Side-chain substitutions in a minibinder against Gene 88 protein

The target is Gene 88 protein, or possibly one domain of it, with this sequence: MAKLKRSNDRKVTNYVHVTKGGNATVGIANSIGLPSGQGFSCPDATAFCAKVCYAGKLEKVRKAVSSVLLHNWELLRDADLTDTVTLLSEMVAEFVKDCDRRKAPKLFRIHWDGDFFSPTYVAAWGRVIRDNPDVQFWAYTRVQTAAVYLHSQRLDNLALYFSADPDNIDVARFLEDKGINIAYVDTTFAKGKAEFPTAVRCPENNKAIDLINDKGSACARCGLCVNGRRNVLFSTTKK

The site is a mostly helical surface that mixes aliphatic and aromatic side chains with polar and charged ones. The binder is a 69-residue minibinder that faces it mainly through its third and fourth helices.

The starting binder sequence is: MEHVFRELGFTEEEARLIREAFRIAEEEGDPAYENLFMQFVGHVRQLSKEGDLEERLAFLEALFEFLSR

The two are predicted to dock like this:
């Protein structure tokens, strides 16, 4: 039976391999991706997001990345709930085995590319997260119903953010008023801070910490998004 | 109106949650509440094709809890 393929990400990896020259590389793949866009896994992508989507740009220019994303999409796009839970559970179990072998923290980023594209898919994730309480998951979503559903499941091991930009900020405020954390992106941090005064700038995006080093990835060292405690800001210009 | 919901394939509990969620969305008057309500009801109907009552109820309970807070 075909299996989902996990993805490497230097910013978020839970385990680094340090080379002889002192360079840190990804040691464990702790994320999954799907092809982005409204014809695929991102039904609620905004015009702002479509313009600035780093992951979408990467998948267009790298054949190997596109192949992995399409592989996962074809397995999931029409799967029923039972099959989706099986696919996700087996992927997470393999991730856990990798973590145990290396004694690595079990931190899993849901979707470095793509989003919660259907009610079946988000319901399956709810089950899988609940069934793996030793894994800390974090996710960003532009899908309002996914954010509300997952938030309502009271999953102690999920840090969830509604992903917002100037095009959907009113939806973000509606969800924030009901207790959902917001990850807001604008062209500068100042614009984001004006809209979300209590939010904290992503330290790596703000150039306060490096992307990856011999002590870990930025997200694993920082813990801000991983722990789910507050709104966060991102800047497309890093200013 | 509950009988119509049952003919559409909703259980008594689902129909109760839908009715309560609709009442809250209508009382608020904000289009965001109504839009969220309609999206969730549509998702519950999609899940019924895949046959899991517990997930349908979980979606409706999520909607009701969110709208009532």

All structures and binding effects described here come from computation, and none has been measured. Each step compares one mutation in the binder with the parent sequence, meaning the best design up to that point.

When p.Ala62Ile is introduced into the parent sequence in step 1, predicted binding to the target declines. Binder Ala62 sits in helix 4 and rests its methyl group against target Tyr149. Isoleucine offers more hydrophobic surface, but it needs more room and, being beta-branched, suits a helix less well. The variant cannot be placed reliably on the target, so crowding is only an inference. Alanine stays.

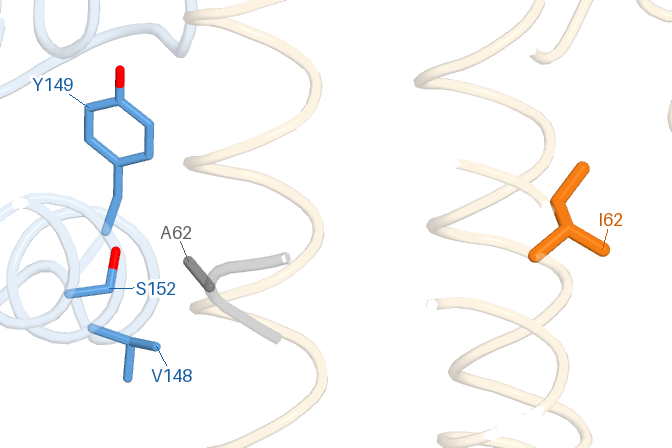
Binder p.Ala62Ile is laid onto the parent's pose near target Val148, Tyr149 and Ser152, with the old side chain gray, the new one orange and the target residues blue. Only one of the repeated predictions is pictured each time, with dashes for its possible hydrogen bonds; some don't hold up in repeat predictions, and the text doesn't count them.

In step 2, introducing p.Phe59Asp into the binder decreases its predicted affinity. Binder Phe59, in helix 4, lies against a hydrophobic patch made of target Pro119, Val122 and Tyr149. Aspartate takes away the ring and offers that patch a charge, which is costly to remove from water. This is a plausible reason for the loss, although there is no dependable model of the new complex. The mutation is dropped.

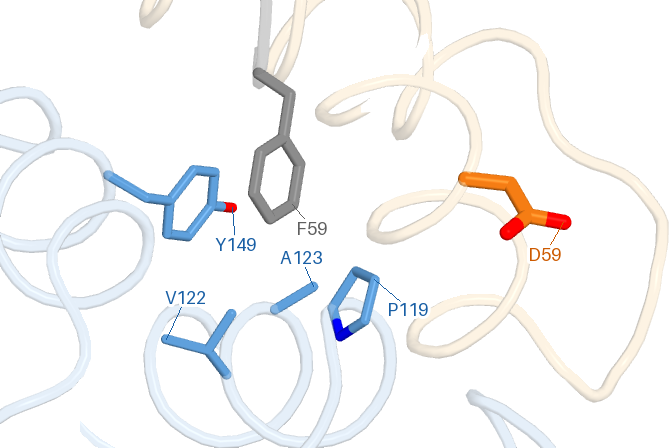
Binder p.Phe59Asp is overlaid on the parent's pose beside target Pro119, Val122, Ala123 and Tyr149.

Taken alone, the p.Phe59Val variant of step 3 is expected to bind less tightly than the parent sequence. Its bound geometry is uncertain, but the comparison with aspartate is useful because valine keeps the position hydrophobic. Hydrophobicity alone is apparently not enough, and a short, branched side chain probably cannot span target Pro119, Val122 and Tyr149 as the ring does. Phenylalanine is kept.

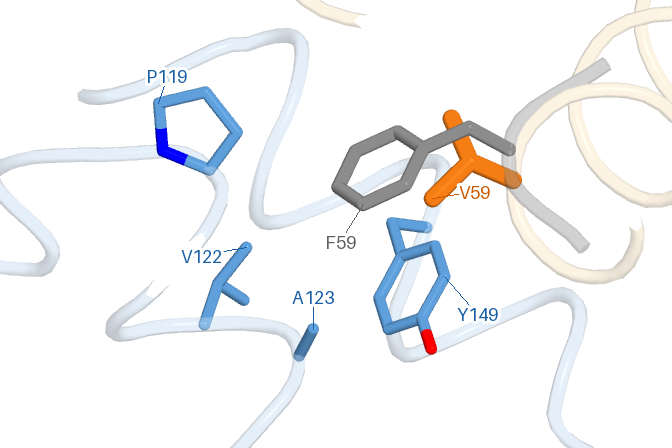
Binder p.Phe59Val is overlaid on the parent's pose with target Pro119, Val122, Ala123 and Tyr149.

Step 4 is p.Glu65Lys, which the prediction classes as affinity-reducing. Binder Glu65, in helix 4, forms a salt bridge with Arg154 in a target loop. Lysine reverses the charge, presumably replacing an attraction with a repulsion between two positive groups. No trustworthy arrangement emerges to show where the lysine would go, and the parent sequence keeps its glutamate.

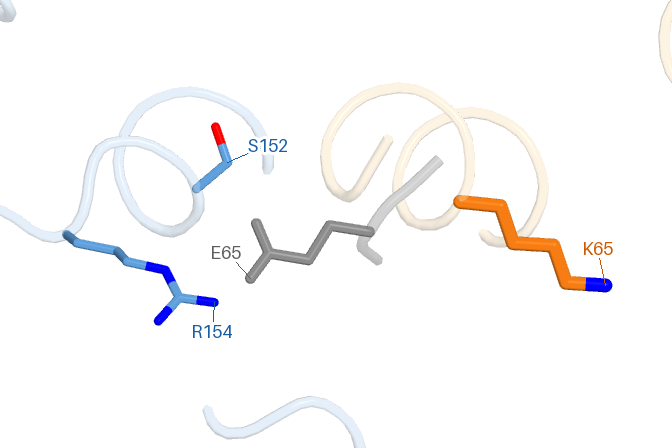
Binder p.Glu65Lys is shown with target Ser152 and Arg154.

Once p.Leu36Phe is introduced in step 5, the modelled interaction with the target weakens. Binder Leu36 projects from helix 3 and nestles among target Gln144, Val148 and Phe174. A second aromatic ring near target Phe174 sounds attractive, but phenylalanine is larger and flatter than leucine and may not fit the same space. The variant has no well-defined binding mode in which to check this. Leucine remains.

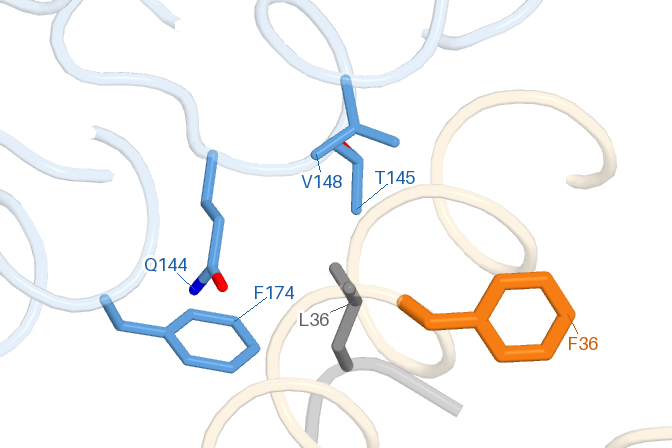
Binder p.Leu36Phe is laid onto the parent's pose among target Gln144, Thr145, Val148 and Phe174.

When p.Phe66Gly goes into the parent sequence in step 6, computed binding declines. Binder Phe66, near the end of helix 4, touches target Val148, Phe174, Leu175, Lys178 and Ile180, and its backbone hydrogen-bonds to that lysine. Glycine removes the entire side chain and also tends to loosen a helix. Either effect could account for the result, and with the variant's placement unresolved they cannot be separated. The mutation is not kept.

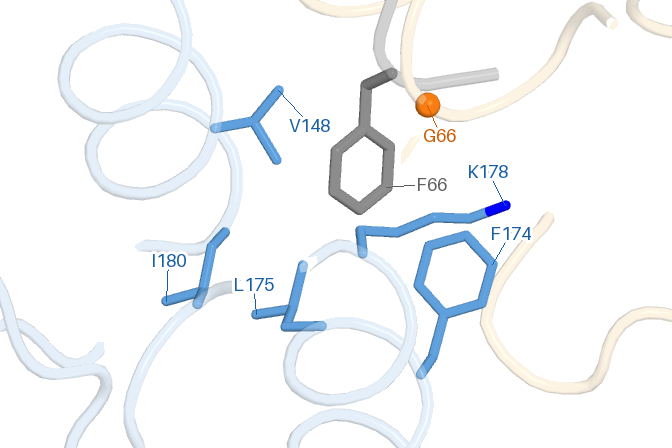
Binder p.Phe66Gly is shown with target Val148, Phe174, Leu175, Lys178 and Ile180.

Introducing p.Phe66Glu in step 7 lowers the binder's predicted affinity. Glutamate could in principle pair with target Lys178, but no reliable complex supports such a pairing, and the other target residues around the original ring are hydrophobic. Together with the glycine result, this suggests that position 66 needs nonpolar bulk, which a nearby opposite charge does not readily replace. The parent sequence is unchanged.

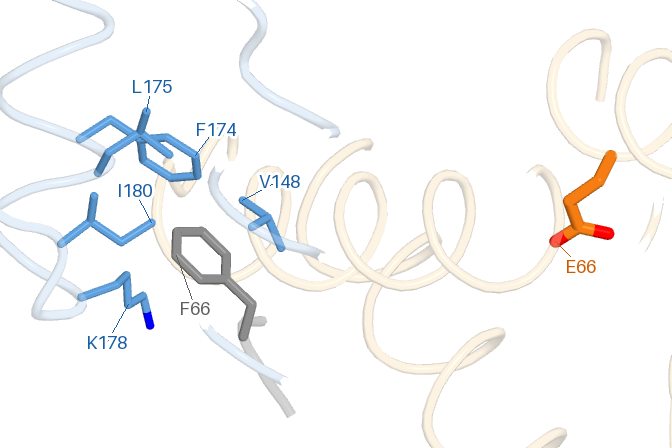
Binder p.Phe66Glu is superimposed on the parent's pose beside target Val148, Phe174, Leu175, Lys178 and Ile180.

On its own, the p.Ala32Val variant of step 8 may well bind less tightly than the parent sequence, though the prediction leaves some doubt. Binder Ala32, in helix 3, sits against target Phe174. Valine's extra methyl groups might crowd that ring, or its lower helix propensity might matter, but the variant's position on the target is too uncertain to say. Alanine is retained.

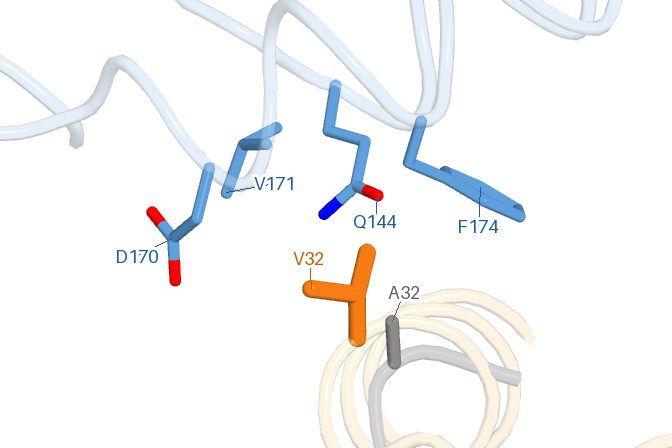
Binder p.Ala32Val is shown near target Gln144, Asp170, Val171 and Phe174.

Step 9 is p.His43Asp, which is classed as strongly affinity-enhancing in the prediction. Binder His43, in helix 3, touches target Pro119 and Thr145 and hydrogen-bonds to the threonine. Aspartate does the same, so the local contacts do not explain the gain. The binder does shift on the target, however, and new hydrogen bonds appear from binder Gln39 to target Gln144 and from binder Asp52 to target Thr120. One reading is that the shorter side chain, a good acceptor for a threonine hydroxyl, lets the whole interface settle more favorably. This variant becomes the parent sequence.

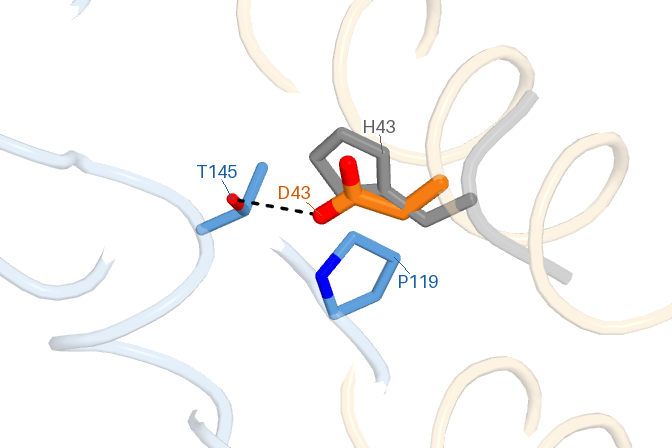
Binder p.His43Asp is shown with target Pro119 and Thr145.

Once p.Phe59Ser is added to this new parent in step 10, the predicted interaction weakens sharply. Serine is small and polar, so it is unlikely to replace the ring's contacts with target Pro119, Val122 and Tyr149, and no convincing bound structure is obtained. Aspartate, valine and serine differ in chemistry but are all much smaller than phenylalanine, which points to lost coverage of this patch as their shared problem. Binder Phe59 stays.

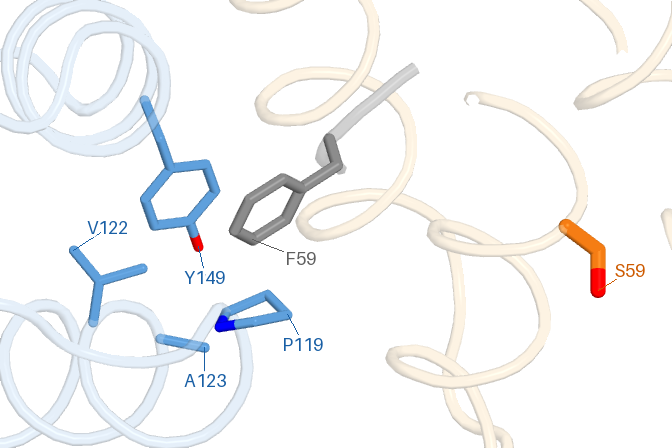
Binder p.Phe59Ser is laid onto the parent's pose next to target Pro119, Val122, Ala123 and Tyr149.

When p.Arg69Lys is introduced in step 11, predicted binding improves. Binder Arg69 is the C-terminal residue, just beyond helix 4, and only grazes target Lys178. The new lysine hydrogen-bonds to target His151 and also forms backbone-mediated hydrogen bonds with target Lys178, while binder Phe66 gives up its own backbone bond to that residue. Since the positive charge is conserved, the benefit probably comes from how the slimmer side chain and the chain end fit against the target. The mutation is carried forward, making the parent sequence p.His43Asp + p.Arg69Lys.

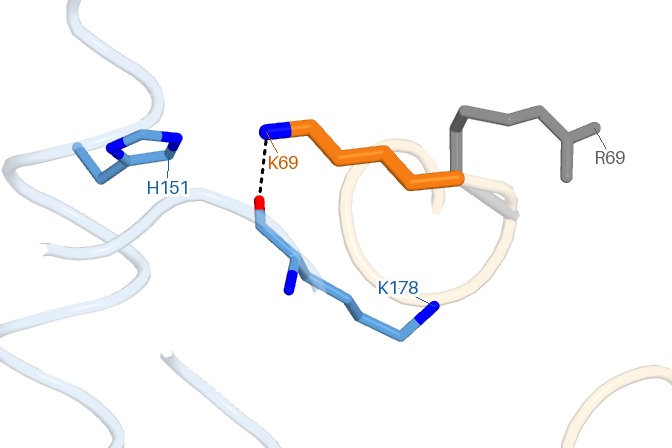
Binder p.Arg69Lys is shown with target His151 and Lys178.

In step 12, introducing p.Leu36Phe into this updated binder greatly decreases its computed affinity. As in step 5, leucine's contacts with target Gln144, Val148 and Phe174 give way to a complex that cannot be modelled with any assurance. A loss in both backgrounds suggests a local problem of size or shape that the changes at binder positions 43 and 69 do not relieve. Leucine is kept again.

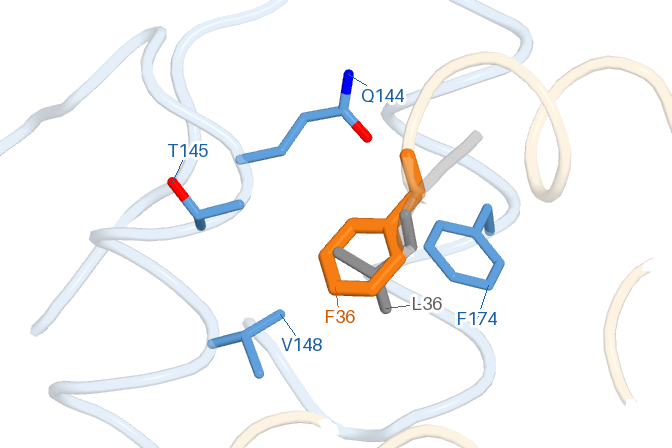
Binder p.Leu36Phe is shown with target Gln144, Thr145, Val148 and Phe174.

Taken as a single change, p.Gln46Glu in step 13 is expected to make binding far weaker than in the parent sequence. Binder Gln46, in helix 3, leans on target Pro119, and the similarly shaped glutamate keeps that contact. Elsewhere, the hydrogen bond from binder Asp52 to target Thr120 disappears, but this hardly explains so large a drop. Possibly another negative charge is poorly tolerated at the interface close to binder Asp43 and Glu50. The neutral glutamine stays.

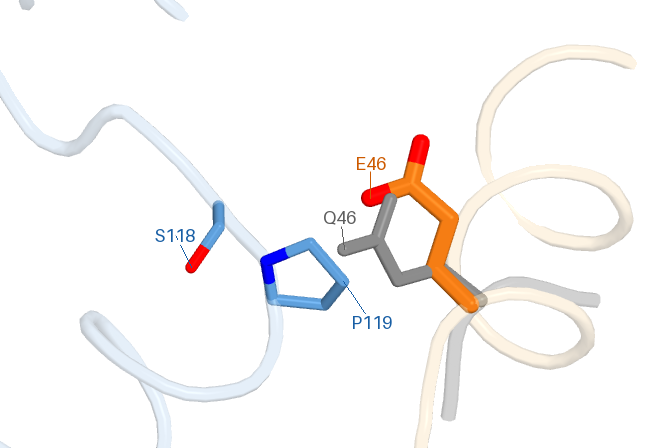
Binder p.Gln46Glu is shown beside target Ser118 and Pro119.

Step 14 is p.Leu47Met, which is predicted to be roughly affinity-neutral. Leucine and methionine both reach target Pro119 from helix 3, suggesting that either medium-sized hydrophobic side chain can serve here. The hydrogen bond between binder Gln39 and target Gln144 is lost without an evident net cost. With no clear advantage to methionine, the parent sequence keeps leucine.

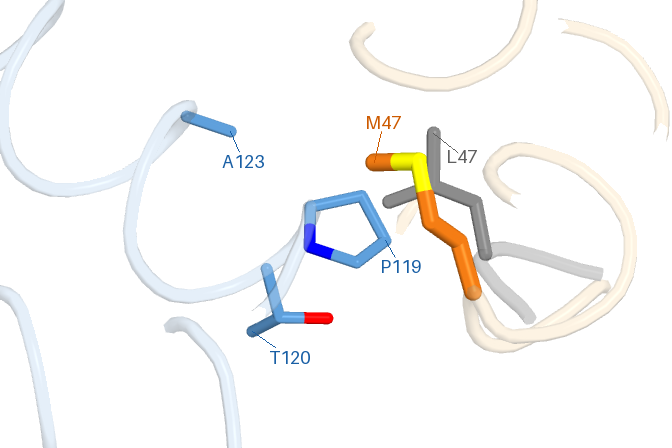
Binder p.Leu47Met is shown with target Pro119, Thr120 and Ala123.

Once p.Asp52Leu is introduced in step 15, the modelled interaction strengthens. Binder Asp52, in the loop between helices 3 and 4, touches target Leu81 and hydrogen-bonds to target Thr120. Leucine gives up that bond and makes nonpolar contact with both residues. Binder Gln39 also loses its hydrogen bond to target Gln144, and binder Glu55 its contact with target Ala123. The likely explanation is that a hydrophobic neighbor suits target Leu81 better than a carboxylate does, by enough to outweigh those losses. The mutation is kept.

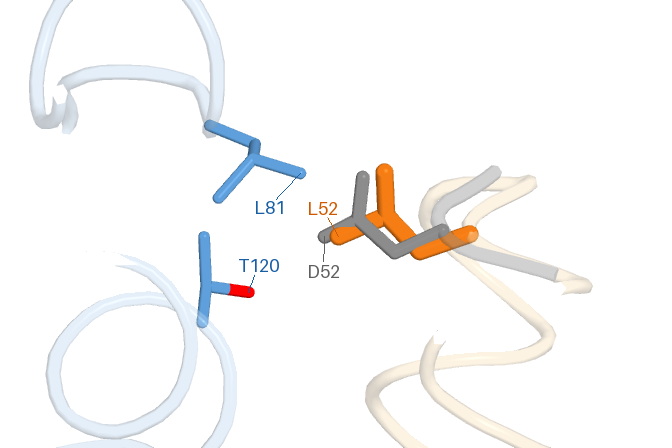
Binder p.Asp52Leu is shown with target Leu81 and Thr120.

The best design overall is p.His43Asp + p.Asp52Leu + p.Arg69Lys. It is predicted to bind far better than the starting binder, and its interface is modelled with confidence.

Its sequence is: MEHVFRELGFTEEEARLIREAFRIAEEEGDPAYENLFMQFVGDVRQLSKEGLLEERLAFLEALFEFLSK

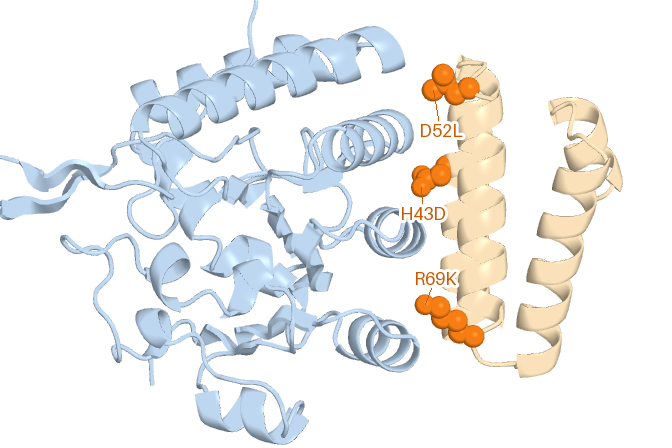
The whole final complex is shown with the target pale blue, the binder pale orange and the side chains that differ from the start as orange spheres.

For this target, the predictions favor a hydrophobic center with closely matched side-chain sizes. Binder Phe59 covers target Pro119, Val122 and Tyr149, while binder Phe66 and Leu36 cover the patch around target Val148 and Phe174. Alanine is preferred to a larger branched residue at binder position 62, and probably at 32. Binder Tyr33 and Phe40 also lie in the interface, but they are never varied, so their importance is untested.

Around that center, the favored binder residues are aspartate at 43 to hydrogen-bond with target Thr145, neutral glutamine at 46, and leucine or methionine at 47 beside target Pro119. Leucine at 52 suits target Leu81, and lysine at 69 reaches target His151 and Lys178. Glutamate at 65 pairs with target Arg154, and the untested binder Glu55 makes a similar salt bridge with target Arg127.

The binder changes that the predictions argue against are small or charged replacements for Phe59 and Phe66, phenylalanine at 36, extra bulk at 62 and probably 32, a positive charge at 65 and a negative one at 46. The hydrogen bonds from binder positions 39 and 52 appear dispensable, so the predictions favor a good nonpolar fit near target Leu81 over preserving them.